Substitutions in a nanobody directed at the MPN domain of Noc_0236

The target is the MPN domain of the UPF0758 protein Noc_0236 from Nitrosococcus oceani.

Target sequence: VLTDPQTTQRYLVARLRAYPFEVFSCLFLDNRHRVLAFEELFRGTIDGASVHPREVLKRALAHNAAAVILAHNHPSGVAEPSRADECITQRLKEALALVDIRVLDHIIVGDGETLSFAERGLL

Starting nanobody sequence: QLQLVESGGGLVQAGGSLRLSCTASGSAKAMGWFRQGPGKEREFVAVILVSFGDTYYVDSVKGRFTISRDNAKNTLYLQMNSLKSEDTAVYYCAAMVDAAYPRRYWGKGTRVTVSS

Here is the predicted structure of the unmutated complex.
Amino acid sequence: VLTDPQTTQRYLVARLRAYPFEVFSCLFLDNRHRVLAFEELFRGTIDGASVHPREVLKRALAHNAAAVILAHNHPSGVAEPSRADECITQRLKEALALVDIRVLDHIIVGDGETLSFAERGLL
Amino acid sequence: QLQLVESGGGLVQAGGSLRLSCTASGSAKAMGWFRQGPGKEREFVAVILVSFGDTYYVDSVKGRFTISRDNAKNTLYLQMNSLKSEDTAVYYCAAMVDAAYPRRYWGKGTRVTVSS
């Protein structure tokens, strides 16, 4: 059972890097930032219309999460965020904040590189 | 301090409709409705993202309840149709002003009673 968030995140990054298409996933965490679950929620082209904040909200509440880490891959290999990535991140932050769930980061997985929204000041 | 004032609650027969209102004293980035039934914890009902217009609902009310907002009046609405006895609760308006400072503001609630 993987409850350590750093170990689980490394596993998630490796898994996402292998997909030849975009996969959007969430790591659901409790108040002590231990891992409650991870789920691959959306597959195919990721944009504002294809990522559904309602489903993220629903799953976060079902796990009784206090926080989430978002992650998706870019099959192109380039980890640079798109405007759509920034927009969906803001939408999720706003939706989840009303129910007292924090977005701690959004990780973009490229080929040999990753990008953290938090480290880049984008969060 | 953002102030939220709910109205529109009352007694209604099962199958009926009711419209709740919540007037806010200022701007918010997200607004929503929660409810607390007898002997239950407060639960999420619906949310609207003010700038984006997105709406989300708990499954038990989807298709029956509609959240909406009048931007000019800073007023949030919940249209409740096909009401069931299970919808009996005190309904609370909630708002989040800025996700960077995620403090939630609450109204005092308005009671909805659905009779059989």

The site is mostly helical and spans two stretches of the target, Pro53 to Leu61 and Cys87 to Asp100. Its nonpolar residues include Leu57, Ala95, Ala97, Leu98 and Val99, and its charged residues include Arg54, Lys58, Arg91, Lys93 and Glu94. Numbering runs sequentially along each chain and follows no antibody scheme.

All structures and outcomes here come from computed predictions rather than measurements. Each mutant is compared with the reference, the best design so far, which is initially the starting nanobody.

1. Lys29Asn, Gly32Phe, Ala95Ile and Ala99Asp are made together. Binder Lys29 rests against target Glu94 and binder Ala99 against target Lys93, while binder Gly32 and Ala95 graze target Leu98. The mutant is expected to be a weaker binder. It cannot be placed reliably on the target; crowding near Leu98 is a possible cause, but no single substitution can be blamed.

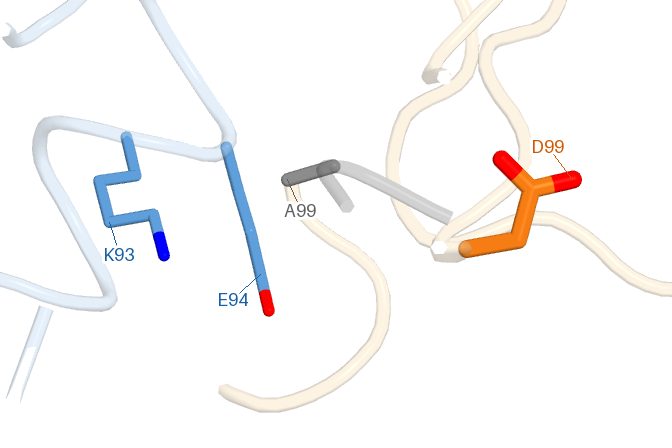
Ala99Asp is overlaid on the reference pose, with the old side chain in gray, the new one in orange, and target Lys93 and Glu94 in blue. Throughout, dashed lines are the polar contacts of just the one model drawn; only those that persist from model to model count as bonds in the text.

2. Phe52Tyr is paired with Arg104Thr. Binder Phe52, in CDR2, lies against target Gln90, Arg91 and Glu94. Binder Arg104, in CDR3, contacts target Leu98 and Asp100 and hydrogen-bonds to the Leu98 backbone. The pair is predicted to diminish binding. No dependable pose emerges, although threonine is probably too short to reach that backbone.

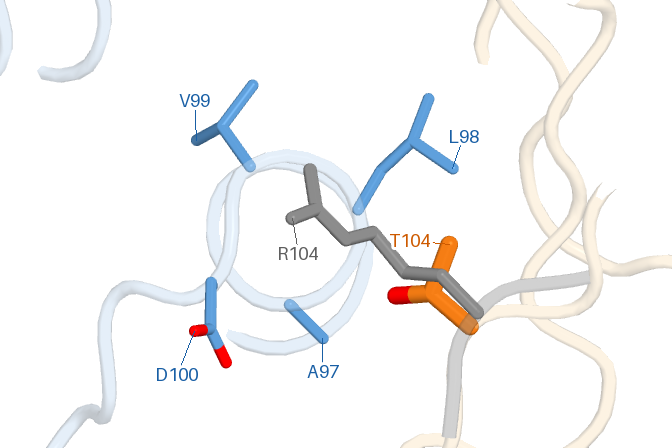
Arg104Thr is shown with target Ala97, Leu98, Val99 and Asp100.

3. Ala95Gly removes a methyl group at the base of CDR3, where the binder's alanine only brushes target Leu98. The modelled interface is essentially unchanged, and the reference keeps alanine. Glycine makes the same marginal contact, suggesting that the methyl group contributes little.

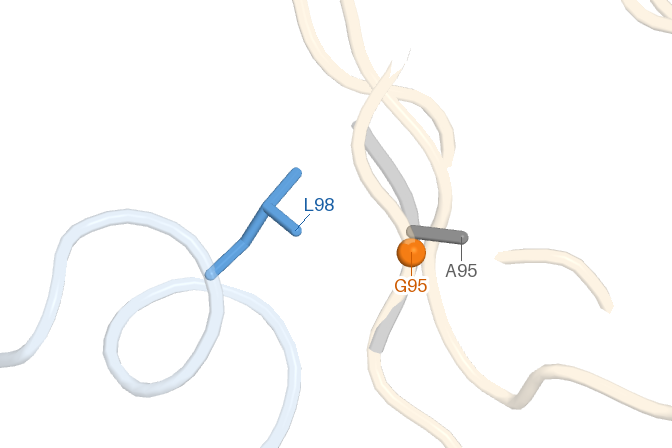
Ala95Gly is shown beside target Leu98.

4. Leu49Gln and Ala95Asp replace two nonpolar side chains. Binder Leu49 sits against Arg91, Glu94 and Ala95 of the target, and the binder's own Ala95 skims target Leu98. The combination is computed to be unfavorable. Its contacts are uncertain, but burying an amide and a charge here may cost more in lost hydration than the target can repay.

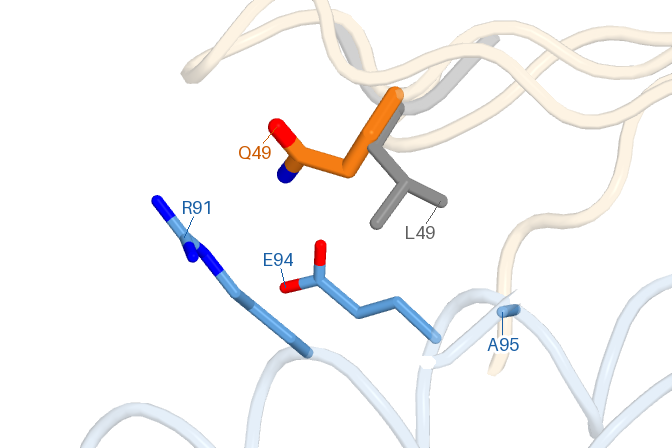
Leu49Gln is superimposed on the reference pose near target Arg91, Glu94 and Ala95.

5. Lys29Tyr alone changes the CDR1 residue that leans on target Glu94. The modelled interface deteriorates. Although no reliable pose shows why, a flexible, positive side chain plausibly suits this acidic neighbor better than a neutral ring does.

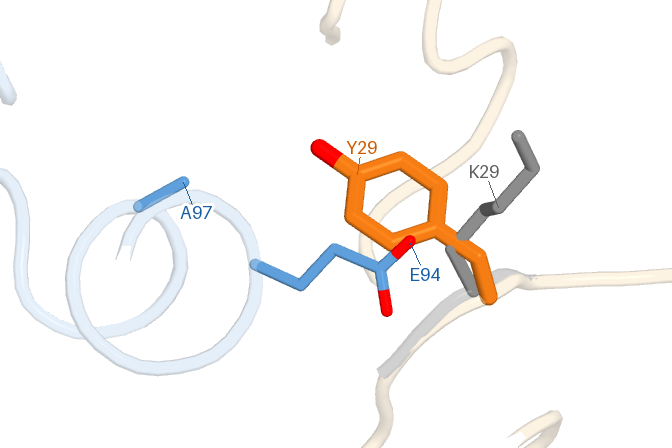
Lys29Tyr appears with target Glu94 and Ala97.

6. This mutant combines Gly32Asn, Phe52Glu, Asp54Glu and Arg104Tyr. In the reference, binder Gly32 borders target Leu98, and binder Arg104 bonds to that leucine's backbone. Binder Phe52 covers target Gln90, Arg91 and Glu94, and binder Asp54 forms a salt bridge with the same Arg91. A weaker binder is expected. The geometry is unresolved, but Glu52 could bring a negative charge close to target Glu94 while giving up the ring's packing.

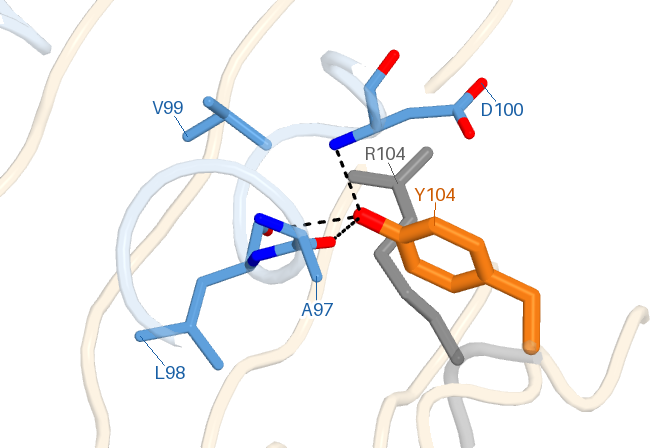
Arg104Tyr is drawn with target Ala97 through Asp100.

7. Tyr56Lys accompanies Arg104His. Binder Tyr56 lies across target Pro53, Arg54 and Ala95, and binder Arg104 reaches target Leu98 and Asp100. These substitutions are predicted to diminish binding. No convincing complex results, perhaps partly because lysine replaces a ring spanning both helices with a positive charge near target Arg54.

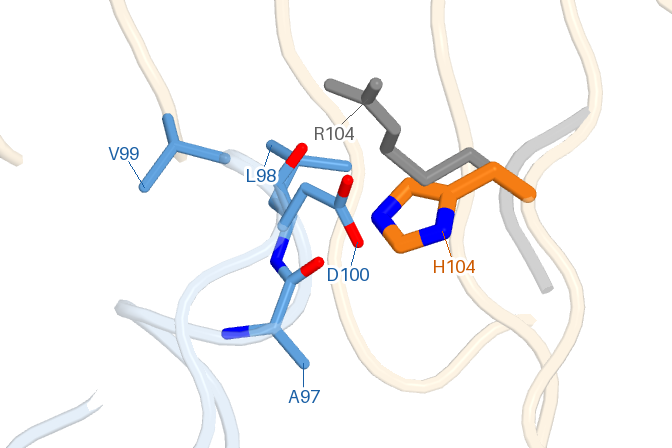
Arg104His is laid onto the reference pose beside target Ala97 through Asp100.

8. Met96Val and Ala99Leu both alter CDR3, where Met96 touches target Glu94 and Ala97, and Ala99 touches target Lys93. The pair is predicted to boost binding greatly, and the mutant becomes the reference. Binder Val96 now meets target Ala97 and Leu98, while binder Leu99 meets target Glu94, which loses its contact with binder Lys29. A branched residue at 96 may fit the nonpolar part of the helix better while leucine fills the space alongside, but their contributions cannot be separated.

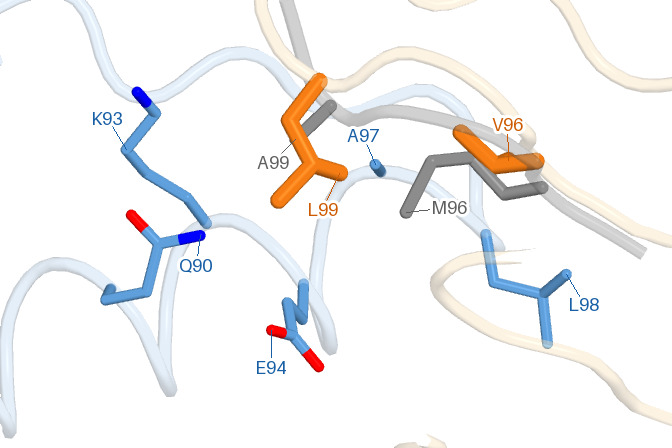
Met96Val and Ala99Leu are shown with target Gln90, Lys93, Glu94, Ala97 and Leu98.

9. Leu99Val shortens the binder side chain resting on target Glu94. The modelled interface improves, and this mutant is the new reference. The valine touches both Lys93 and Glu94 of the target, and binder Lys29 regains its contact with Glu94. In this setting, the more compact residue may leave room for both side chains to settle against the helix.

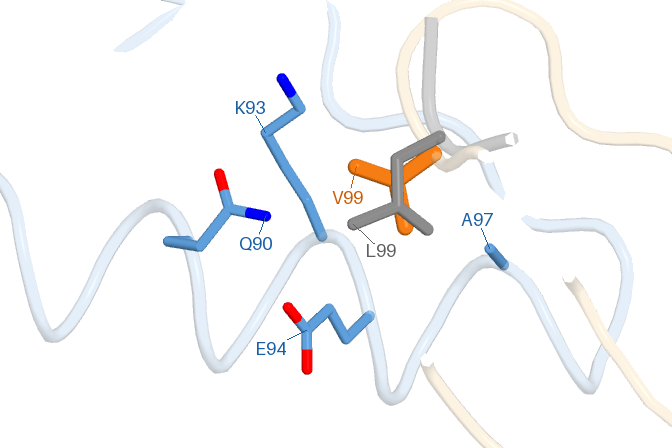
Leu99Val appears with target Gln90, Lys93, Glu94 and Ala97.

10. Leu49Ile, Asp54Glu, Tyr56Phe and Arg104His are introduced together. Binder Leu49 and Asp54 both engage target Arg91, through packing and a salt bridge respectively. Binder Tyr56 now contacts target Pro53, Arg54, Leu57 and Ala95, and binder Arg104 bonds to target Leu98. The mutant is expected to be a much weaker binder, and it has no trustworthy pose. Three of the substitutions preserve chemical class, so either precise shape matters or losing the arginine is costly, or both.

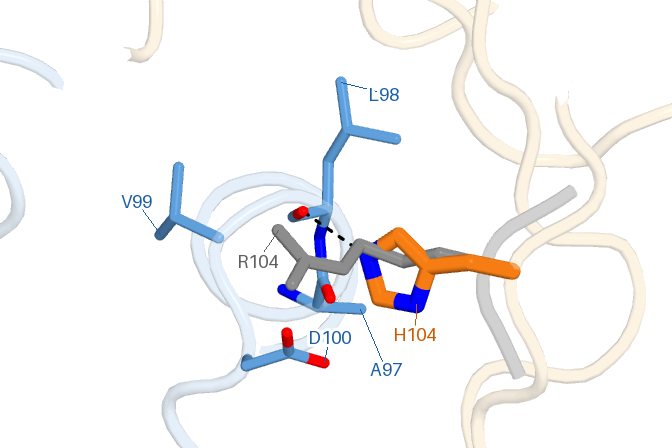
Arg104His is shown with target Ala97 through Asp100.

11. The substitutions are Leu49Glu, Phe52His, Val99Ser and Arg104Val. Binder Leu49, Phe52 and Val99 surround target Glu94, with Phe52 also reaching target Cys87, while binder Arg104 meets target Leu98 and Asp100. The set is computed to be highly unfavorable. New contacts cannot be assigned, but likely liabilities include less nonpolar packing, an acid beside target Glu94, and a side chain at 104 that cannot donate a hydrogen bond.

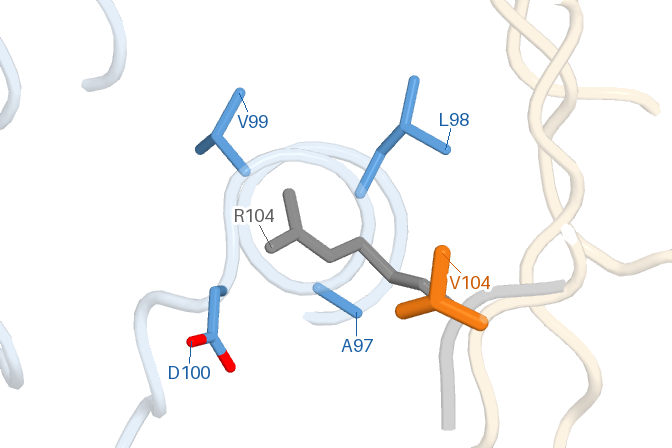
Arg104Val is overlaid on the reference pose with target Ala97 through Asp100.

12. Lys29Tyr, Leu49Glu, Phe52Tyr and Val96Gly change three binder residues that touch target Glu94 and, at 96, one that touches target Ala97 and Leu98. The modelled interface deteriorates sharply, leaving no well-defined pose. Lys29Tyr is already predicted to be unfavorable alone in mutant 5; charge repulsion at 49 and a gap at 96 may add to the cost.

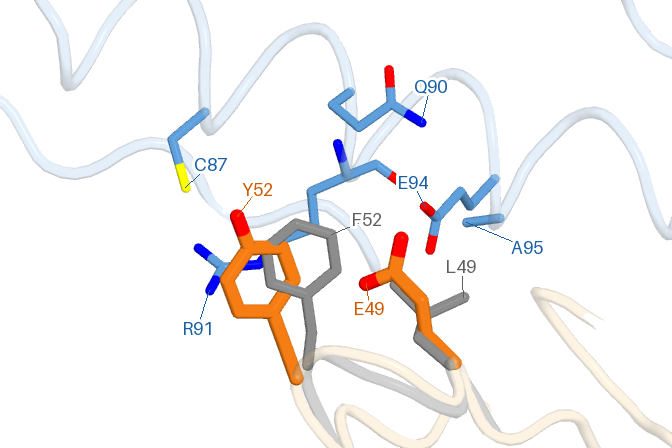
Phe52Tyr and Leu49Glu are placed on the reference pose near target Cys87, Gln90, Arg91, Glu94 and Ala95.

13. Ser51Arg, Val96Ile, Val99Leu and Tyr101Asn are combined. Binder Val96 lies against target Ala97 and Leu98, and binder Val99 against target Lys93 and Glu94; binder Ser51 and Tyr101 make no consistent target contact. This mutant is expected to be a stronger binder, and all four substitutions pass into the reference. Ile96 and Leu99 keep their predecessors' partners, Arg51 just reaches target Gln90, and Asn101 has no regular partner. Isoleucine may fill its space more fully, but the contacts do not explain the gain. Since valine outranks leucine at 99 in mutant 9, the leucine here may be carried by the other substitutions or depend on them.

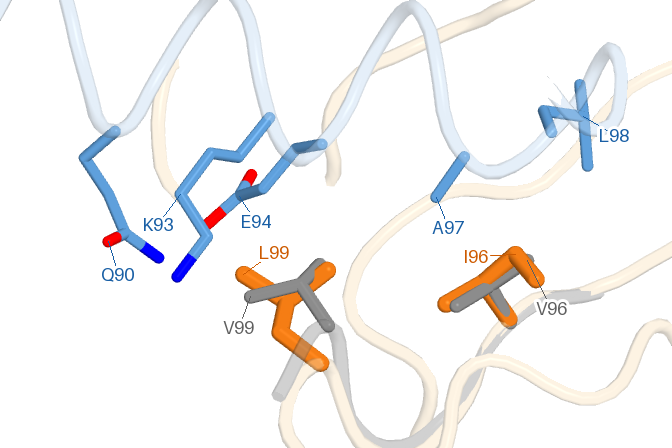
Val99Leu and Val96Ile are drawn with target Gln90, Lys93, Glu94, Ala97 and Leu98.

14. This mutant carries Met31Leu, Leu49Asn, Leu99Phe and Arg104His. Target Leu98 is grazed by binder Met31 and held by binder Arg104. Binder Leu49 contacts target Arg91, Glu94 and Ala95, and binder Leu99 contacts target Lys93 and Glu94. The set is predicted to diminish binding greatly. Asn49 trades its packing for a hydrogen bond to target Glu94, Phe99 meets target Glu94 and Ala97, and Leu31 has no lasting contact. His104 keeps the backbone hydrogen bond but, like binder Phe34, no longer packs against target Leu98. The salt bridge from binder Asp59 to target Lys58 also disappears. Binder Ala30 gains contact with target Leu98, and binder Thr55 makes a backbone hydrogen bond to target Arg54, but these additions apparently cannot offset the losses.

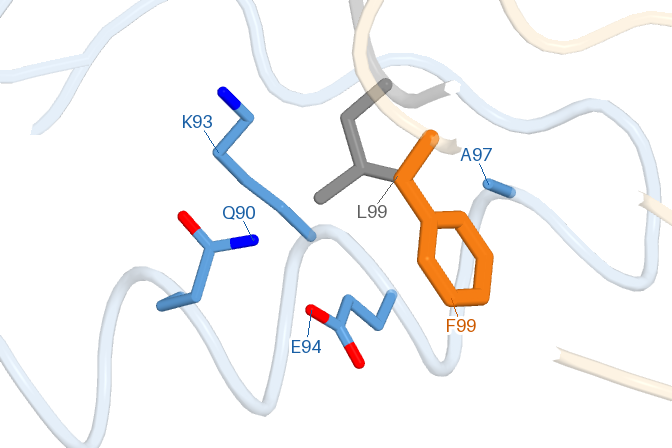
Leu99Phe is shown with target Gln90, Lys93, Glu94 and Ala97.

15. Gly32Val adds a side chain at the edge of target Leu98, and Tyr56Phe removes the hydroxyl from the ring covering target Pro53, Arg54, Leu57 and Ala95. The pair is computed to be strongly unfavorable. Without a reliable pose, crowding at 32 and loss of the hydroxyl both remain possible causes.

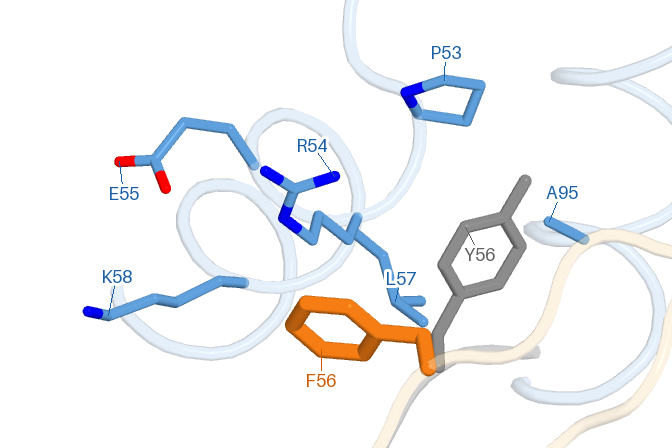
Tyr56Phe is superimposed on the reference pose with target Pro53, Arg54, Glu55, Leu57, Lys58 and Ala95.

16. Arg104Trp alone replaces the binder arginine that lies along target Leu98 and hydrogen-bonds to its backbone. The modelled interface deteriorates severely. Tryptophan finds no stable target contact, and the nanobody shifts. Binder Phe34 loses target Leu98, and binder Phe44 loses target Leu57 and Val99. Instead, binder Leu49 and Tyr56 meet target Leu98, and binder Arg51 meets target Glu94. The arginine thus appears to help position the whole binding face.

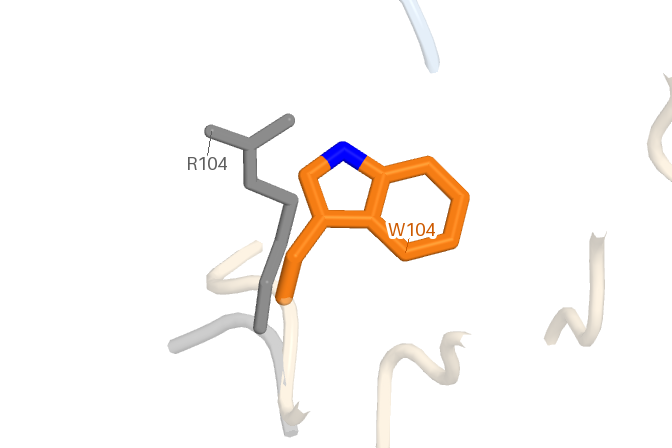
Arg104Trp is shown with the reference laid onto the new pose, where no target residue is near enough to be drawn.

The best design overall is mutant 13, which differs from the start by Ser51Arg, Met96Ile, Ala99Leu and Tyr101Asn. It is expected to be a much stronger binder than the starting nanobody, and its interface is predicted with confidence.

Final sequence: QLQLVESGGGLVQAGGSLRLSCTASGSAKAMGWFRQGPGKEREFVAVILVRFGDTYYVDSVKGRFTISRDNAKNTLYLQMNSLKSEDTAVYYCAAIVDLANPRRYWGKGTRVTVSS

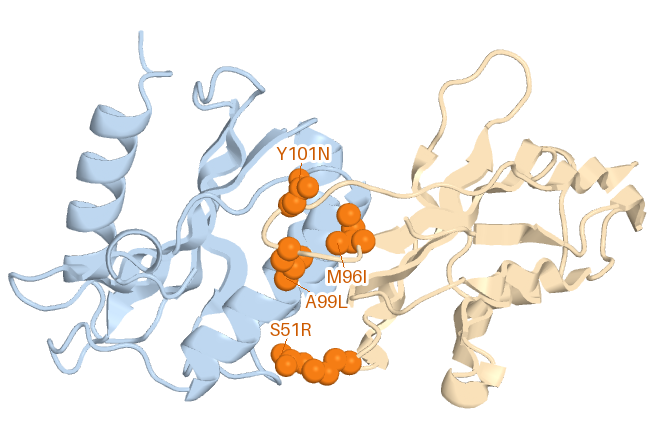
The final complex shows the target in pale blue and the binder in pale orange, with side chains that differ from the start as orange spheres.

The predictions favor a binder that covers this target's helices with nonpolar and aromatic side chains. Binder Phe34, Phe44 and Val47 cover the patch formed by target Leu57, Leu98 and Val99. Binder Leu49 and Phe52 lie along target Arg91 and Glu94, and binder Tyr56 spans both helices. The predicted gains all involve branched aliphatic residues in CDR3: valine or isoleucine at 96, facing target Ala97 and Leu98, and valine or leucine at 99, beside target Lys93 and Glu94.

Among charged residues, single substitutions support keeping binder Arg104 against target Leu98 and binder Lys29 near target Glu94. The best model also retains salt bridges from binder Asp54 to target Arg91 and from binder Asp59 to target Lys58, although neither is tested alone. The predictions argue most directly against tryptophan at 104 and tyrosine at 29. Less certainly, because the evidence comes from combined substitutions, they disfavor larger side chains at binder positions 32 and 95, polar ones at 49, 52 and 99, and replacement of Tyr56.